# Fitting a minibinder to an NTP-PPase-like protein

How can a small protein grip a surface where aromatic and aliphatic side chains mingle with charges and exposed backbone? It must cover the oily groups without leaving polar ones stranded. Here the target is an NTP-PPase-like protein, and the binder is a helical design of 66 residues.

Target sequence: MCKTTDIIDTRLWQKLSARIHKASVSKGFWDEDHPLNHCIMLVVCELCEAIDADRKGRYAKKIVAIDQLYDHAFPIVYETHIKGSVEEELADTAMRLLDIIARMGWVIDDIVRPSCVSFSNYGSFPLLCYSITEDLVCREFGDRYAVLWAFYKVLAIAYQYDIDLLEYIELKMRYNKHRPKLHGRRY

Starting binder: MTPAERNRAEQRELRKLIAFSRHLIRFFSRALRRTSDRELRRINRENIRFYRHLLRKAQRRLRALQ

Predicted complex (target, then binder):
């Protein structure tokens, strides 16, 4: 787990951001340009889904060797044990932020340090999500810093909750690979 | 882009960095006052030092462009 003094591997996250964006484009999500506020509200939707999962106690079941499952078995196990969990919704939140970062061409660097400082002073899970939402909506220090800071807050929440966010992002990317254009949605 | 347009664009980016750095100094200062955990206090002080340094650099560069 990352400590505040152990800088998150920015090269890894930058490459993952590019991979996520390439997948998003291939599924048609950027066939039309979207204003940043549109994208922000979809991030807020994922935060709301995370809150709903947390208040219902929906945490993912740890599955040994899930990465080794054949393609026909993987979606069934994913849907049974991961779909709708706090882990999935935080991964979705992070993926949407990383997609924006790649779309805008923003560099993930160490100027925005990980917020691995305890969020115990922030209170409940909804209050942590409120803090992220406020930054994303207000963006008083500019769009780039607001989105990067929000992303690092999501990483800090995952750390605080003992969630391997990278693992769940990779699992979600595998799950999405064979889904239809726009994942069957209007946008 | 003309040299004047590049200068104005850099000034805008520096002002955003200054605002961000000030926000984080306040954020970590508040966290420092509200925690008694020795390790968290050390981390908060380290972050405050980092953003103070960044703030001063950005302010010097902004003055040089004006």
């Amino acid at each position: 787990m990352c400590k505040t003094t152990d800088i998150i591997d920015t090269r890894l996250w930058q490459k993952l951001s590019a991979r996520i964006h390439k997948a998003s484009v291939s599924k048609g999500f950027w066939d039309e340009d979207h204003p940043l506020n549109h994208c922000i509200m979809l991030v807020v939707c994922e935060l709301c889904e995370a809150i709903d999962a947390d208040r219902k106690g929906r945490y993912a079941k740890k599955i040994v060797a899930i990465d080794q499952l054949y393609d026909h078995a993987f979606p069934i196990v994913y849907e049974t044990h991961i779909k709708g969990s706090v882990e999935e919704e935080l991964a979705d939140t992070a993926m949407r932020l990383l997609d924006i970062i790649a779309r805008m061409g923003w560099v993930i660097d160490d100027i925005v340090r990980p917020s691995c400082v305890s969020f115990s002073n922030y209170g409940s899970f909804p209050l942590l999500c409120y803090s992220i939402t406020e930054d994303l909506v207000c963006r008083e220090f500019g769009d780039r810093y607001a989105v990067l800071w929000a992303f690092y807050k999501v990483l800090a929440i995952a750390y605080q909750y003992d969630i391997d966010l990278l693992e769940y992002i990779e699992l979600k990317m595998r799950y999405n690979k064979h889904r239809p254009k726009l994942h069957g949605r209007r946008y | 882009m003309t040299p004047a347009e590049r200068n104005r664009a850099e000034q805008r980016e520096l002002r955003k960095l200054i605002a961000f750095s000030r926000h984080l100094i306040r954020f970590f200062s508040r966290a420092l006052r509200r925690t008694s955990d020795r390790e968290l206090r050390r981390i908060n002080r380290e972050n405050i030092r980092f953003y103070r340094h960044l703030l001063r650099k950005a302010q010097r560069r902004l003055r040089a462009l004006q």

All structures and effects below are model predictions, and none has been checked by experiment. Each candidate adds binder mutations to the baseline, the best design so far, and only improvements are carried forward.

## 1. L24H and F27N

Binder L24 and F27 both touch target W149, and F27 also meets target Y122; what do L24H and F27N do? They are predicted to destabilize the complex severely. No reliable pose emerges, probably because polar side chains cover this aromatic surface poorly, though neither mutation is tested alone.

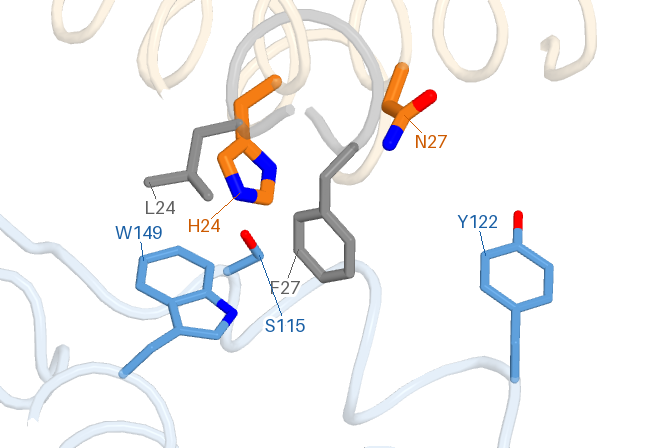
L24H and F27N near target S115, Y122 and W149, with old side chains gray, new ones orange and target residues blue. Throughout, dashed lines are the polar contacts of just the one model drawn; some don't hold up in repeat predictions, and the text doesn't count them.

## 2. K16S and L40I

What follows from K16S and L40I, where binder K16 rests on target G142 and Y145 and binder L40 grazes target V117? The pair is predicted to boost binding and joins the baseline. S16 still touches target Y145. The binder shifts: its E13 forms a salt bridge with target R144 and its F28 reaches target C116, while its Y51 loses a hydrogen bond to the target's R113 backbone. The new seating may explain the gain.

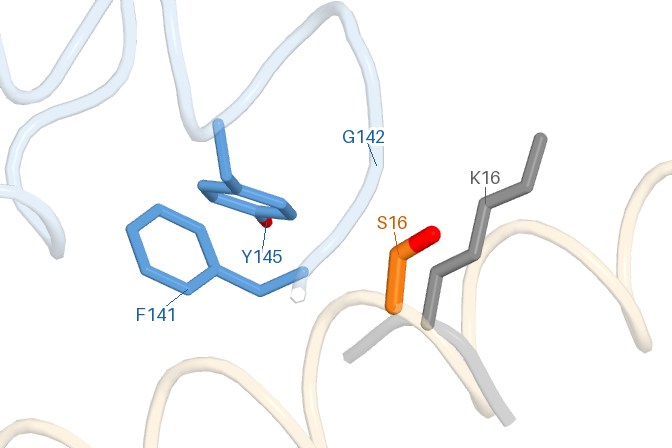
K16S beside target F141, G142 and Y145.

## 3. L17K and F50Q

Binder L17 contacts target I111 and Y145, and binder F50 lies against target R113; how do L17K and F50Q fare? Predicted binding is essentially unchanged, so the baseline stays. K17 retains target Y145, Q50 has no lasting partner, and binder L54 leaves target I111. In the shifted pose, a hydrogen bond from binder Y51 to the target's V112 backbone may compensate.

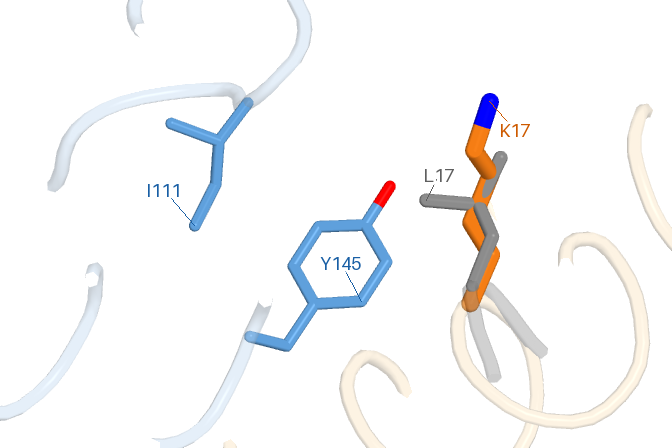
L17K beside target I111 and Y145.

## 4. F20M

What does F20M do where the binder's phenylalanine sits among target V112, F141, Y145 and W149? This mutation alone is predicted to diminish binding sharply. The pose moves, and M20 loses target W149. A flexible chain probably cannot match a flat ring against these aromatic neighbors.

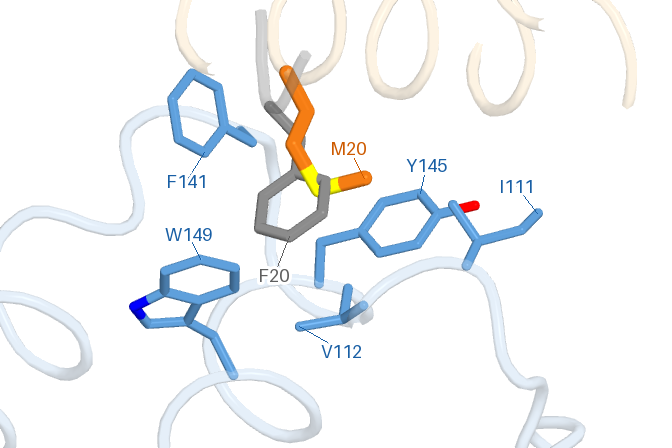
F20M among target V112, F141, Y145 and W149.

## 5. E13P and F20V

What if E13P replaces the partner of target R144 while F20V replaces that same ring? Strong destabilization is predicted, with no dependable pose. Valine is probably too short, and proline removes the charge and may disturb the helix.

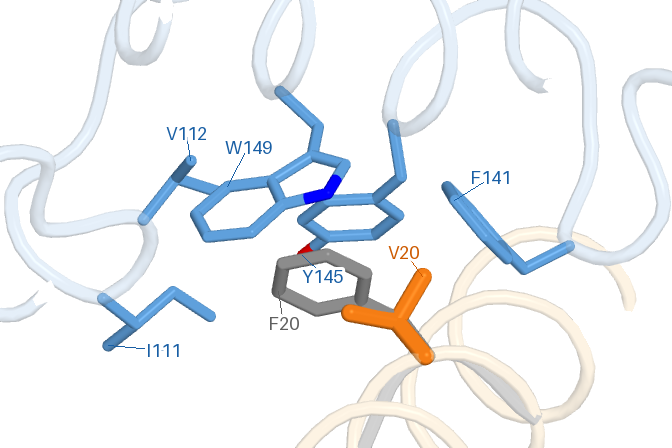
F20V laid onto the baseline pose, near target F141, Y145 and W149.

## 6. F20H and E39T

How does F20H fare among the target's aromatics, alongside E39T at a position with no regular contact? The candidate is predicted to diminish binding greatly and cannot be placed with confidence. Histidine's ring may be too small and polar here.

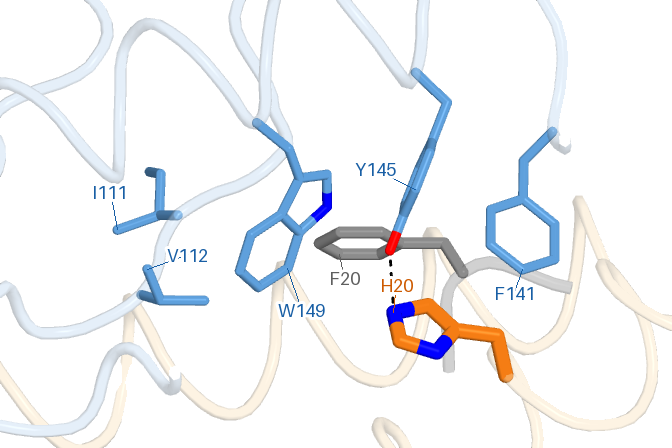
F20H among target V112, F141, Y145 and W149.

## 7. S21L and R34Q

Binder S21 has no consistent partner, while binder R34 hydrogen-bonds to the target's N121 backbone; what comes of S21L and R34Q? Together they are predicted to stabilize the complex, and both are kept. Neither new residue holds a steady contact here, but binder H23 now packs against and hydrogen-bonds to target W149, and binder L24 reaches target V112. The benefit may therefore be indirect.

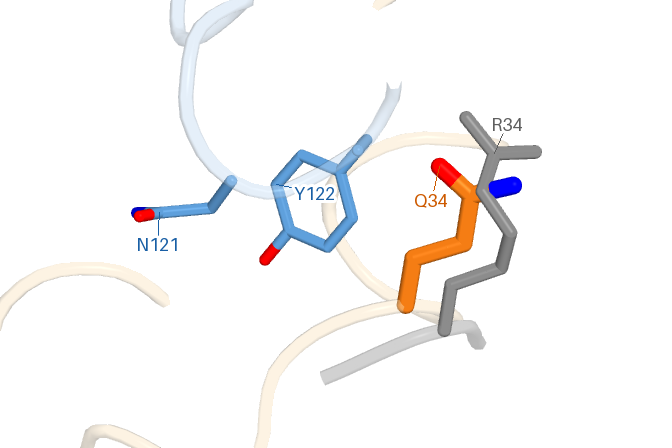
R34Q beside target N121 and Y122.

## 8. F20Q and A31G

What happens when F20Q changes the ring facing the target's aromatics and A31G changes a residue without a steady partner? Predicted binding falls steeply, and no trustworthy pose remains. An amide probably suits this oily spot poorly, and glycine may loosen the helix.

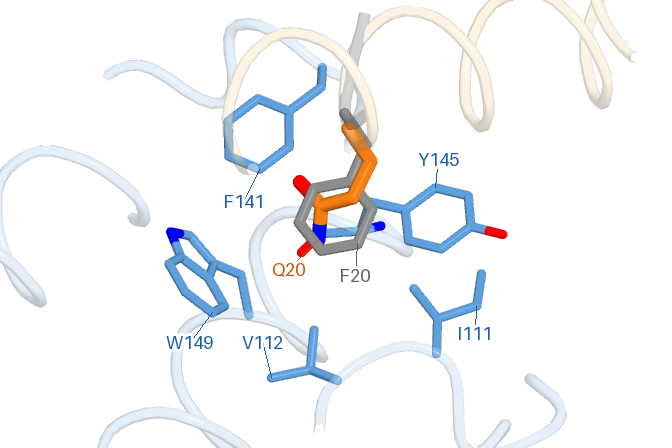
F20Q laid onto the baseline pose, near target F141, Y145 and W149.

## 9. A19P and Y51F

Binder A19 touches target F141, and binder Y51 both leans on target I111 and hydrogen-bonds to its backbone; what do A19P and Y51F change? They are predicted to destabilize the complex. P19 only brushes target F141, and F51 keeps its packing but lacks the bonding hydroxyl. Either the missing bond or helix strain from proline could be responsible.

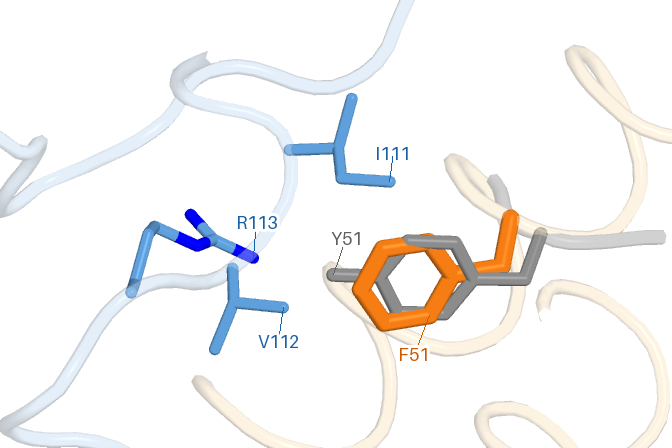
Y51F beside target I111, V112 and R113.

## 10. N44D

Does N44D matter, given that binder N44 has no persistent target contact? It is predicted to boost binding and enters the baseline. D44 merely grazes target S118, so the contacts do not explain the gain.

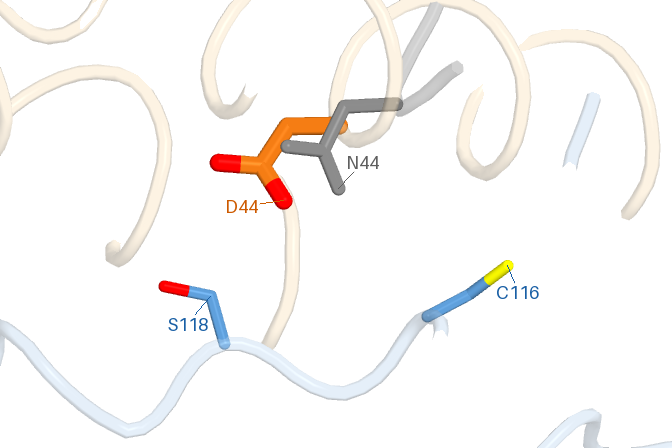
N44D near target C116 and S118.

## 11. F28L

Binder F28 lies on target V117; what does F28L bring? Weaker binding is predicted. L28 contacts target C116 instead, while binder I43 loses that residue and binder L24 loses target V112. The smaller side chain seems to unsettle nearby packing, despite new hydrogen bonds from binder N47 to target R113 and S115.

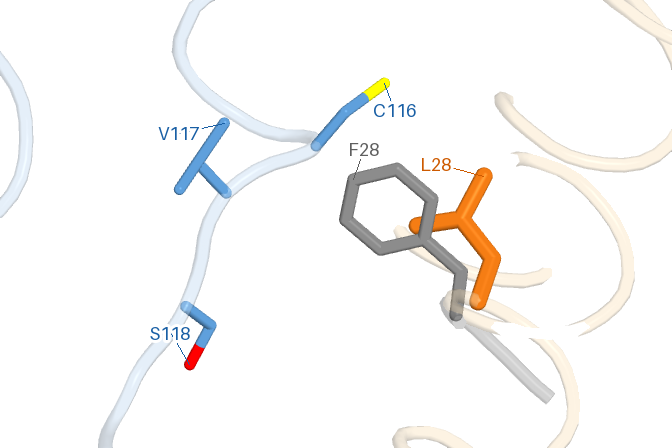
F28L near target C116, V117 and S118.

## 12. F20M and T35N

What if F20M, at the target's aromatic cluster, comes with T35N, at a loop residue skimming target S120? The combination is predicted to destabilize the complex greatly. M20 loses target V112, N35 skims target N121, and binder H23 lets go of target W149. Again, methionine seems unable to cover everything phenylalanine does.

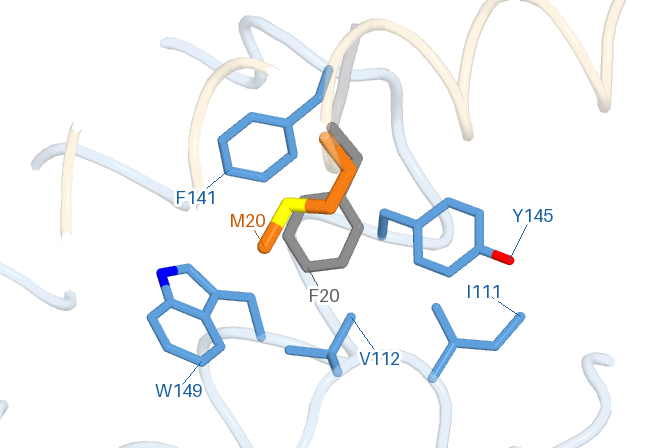
F20M among target V112, F141, Y145 and W149.

## 13. E13Q and L24F

Binder E13 pairs with target R144, and binder L24 nestles against target V112 and W149; how do E13Q and L24F fare? A large loss of binding is predicted, with no convincing pose. Glutamine cannot form the salt bridge, and phenylalanine may crowd the leucine's space; their effects cannot be separated.

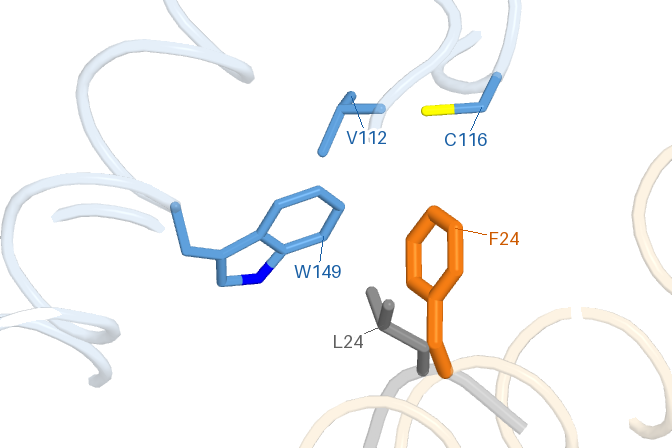
L24F near target V112, C116 and W149.

## 14. R26N and R42M

What do R26N and R42M do, when binder R26 forms a salt bridge with target E140 and binder R42 brushes target M1? Predicted stability stays about level, and the baseline stands. Both contacts disappear, which suggests that they add little, perhaps because water competes for the charges.

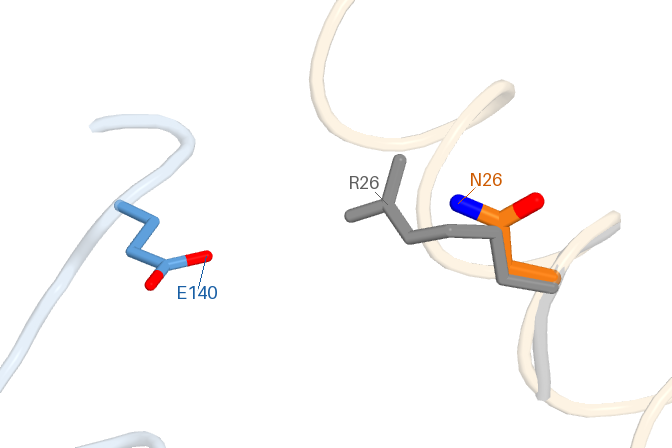
R26N beside target E140.

## 15. F20Y and F28Y

What happens when F20Y and F28Y add hydroxyls to the rings facing the target's aromatic cluster and its V117? The pair is predicted to diminish binding severely. The pose shifts, with Y20 keeping the same partners and Y28 trading its packing for a hydrogen bond to the target's R113 backbone. Binder L21 and I43 lose target I111 and C116, respectively. Burying either hydroxyl may be costly.

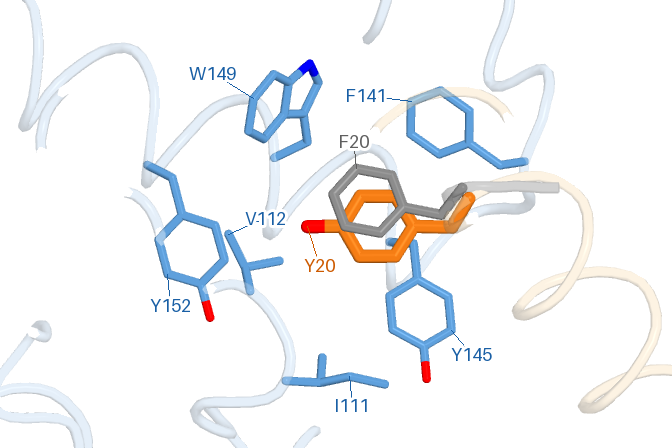
F20Y among target V112, F141, Y145, W149 and Y152.

## 16. A4R and Y51L

Binder A4 has no steady partner, whereas binder Y51 holds target I111; what results from A4R and Y51L? The complex is predicted to be less stable. R4 remains unengaged, L51 scarcely reaches target I111, and binder L21 loses it. Removing tyrosine's ring and hydrogen bond is the likelier cause.

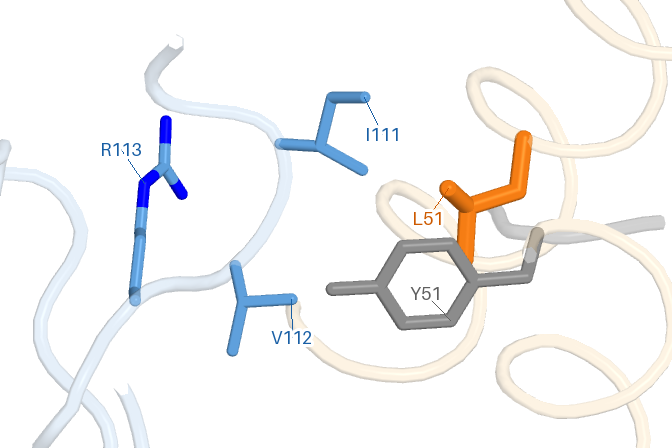
Y51L beside target I111, V112 and R113.

## 17. A31N and Y51W

With binder A31 grazing target S118 and N121, and binder Y51 on target I111, what do A31N and Y51W do? They are predicted to destabilize the complex strongly. N31 hydrogen-bonds to target N121 and W51 to the target's I111 backbone, but both W51 and binder L21 lack the earlier packing there. The larger side chains may fit poorly despite their bonds.

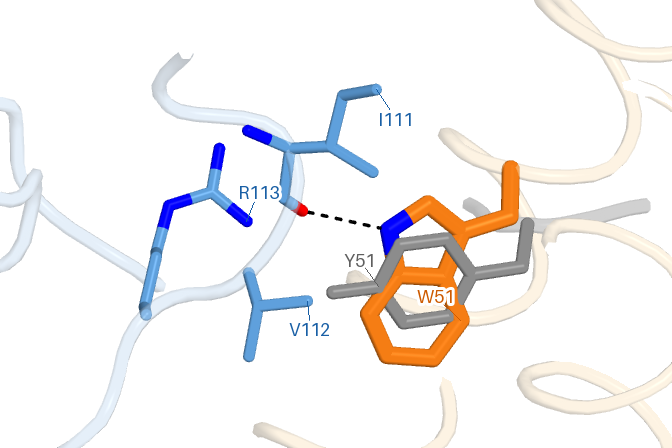
Y51W beside target I111, V112 and R113.

## What this target wants

The best design carries K16S, S21L, R34Q, L40I and N44D. It is predicted to bind far better than the start, with a confidently modelled interface.

Final binder: MTPAERNRAEQRELRSLIAFLRHLIRFFSRALRQTSDREIRRIDRENIRFYRHLLRKAQRRLRALQ

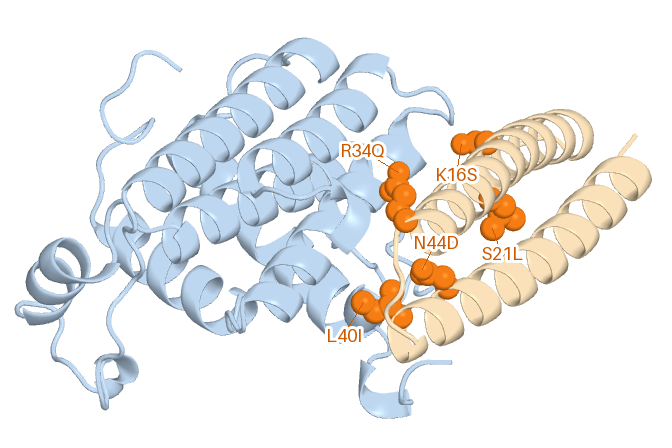
The final complex, with the target pale blue, the binder pale orange and the mutated side chains as orange spheres.

The predictions favor a closely fitted hydrophobic face on the binder's first helix. Its clearest requirement is phenylalanine at position 20, against target V112, F141, Y145 and W149. Phenylalanine also beats leucine at 28, against target V117. Binder L24 and F27 on target W149, binder E13 opposite target R144, and binder Y51 on target I111 all look worth keeping, though that evidence comes from paired mutations.

Gains arise around this core, with serine at 16 and isoleucine at 40 together, leucine at 21 and glutamine at 34 together, and aspartate at 44. The predictions disfavor polar or resized side chains in the core, probably proline or glycine within the helix, and hydrogen bonds gained at the expense of packing.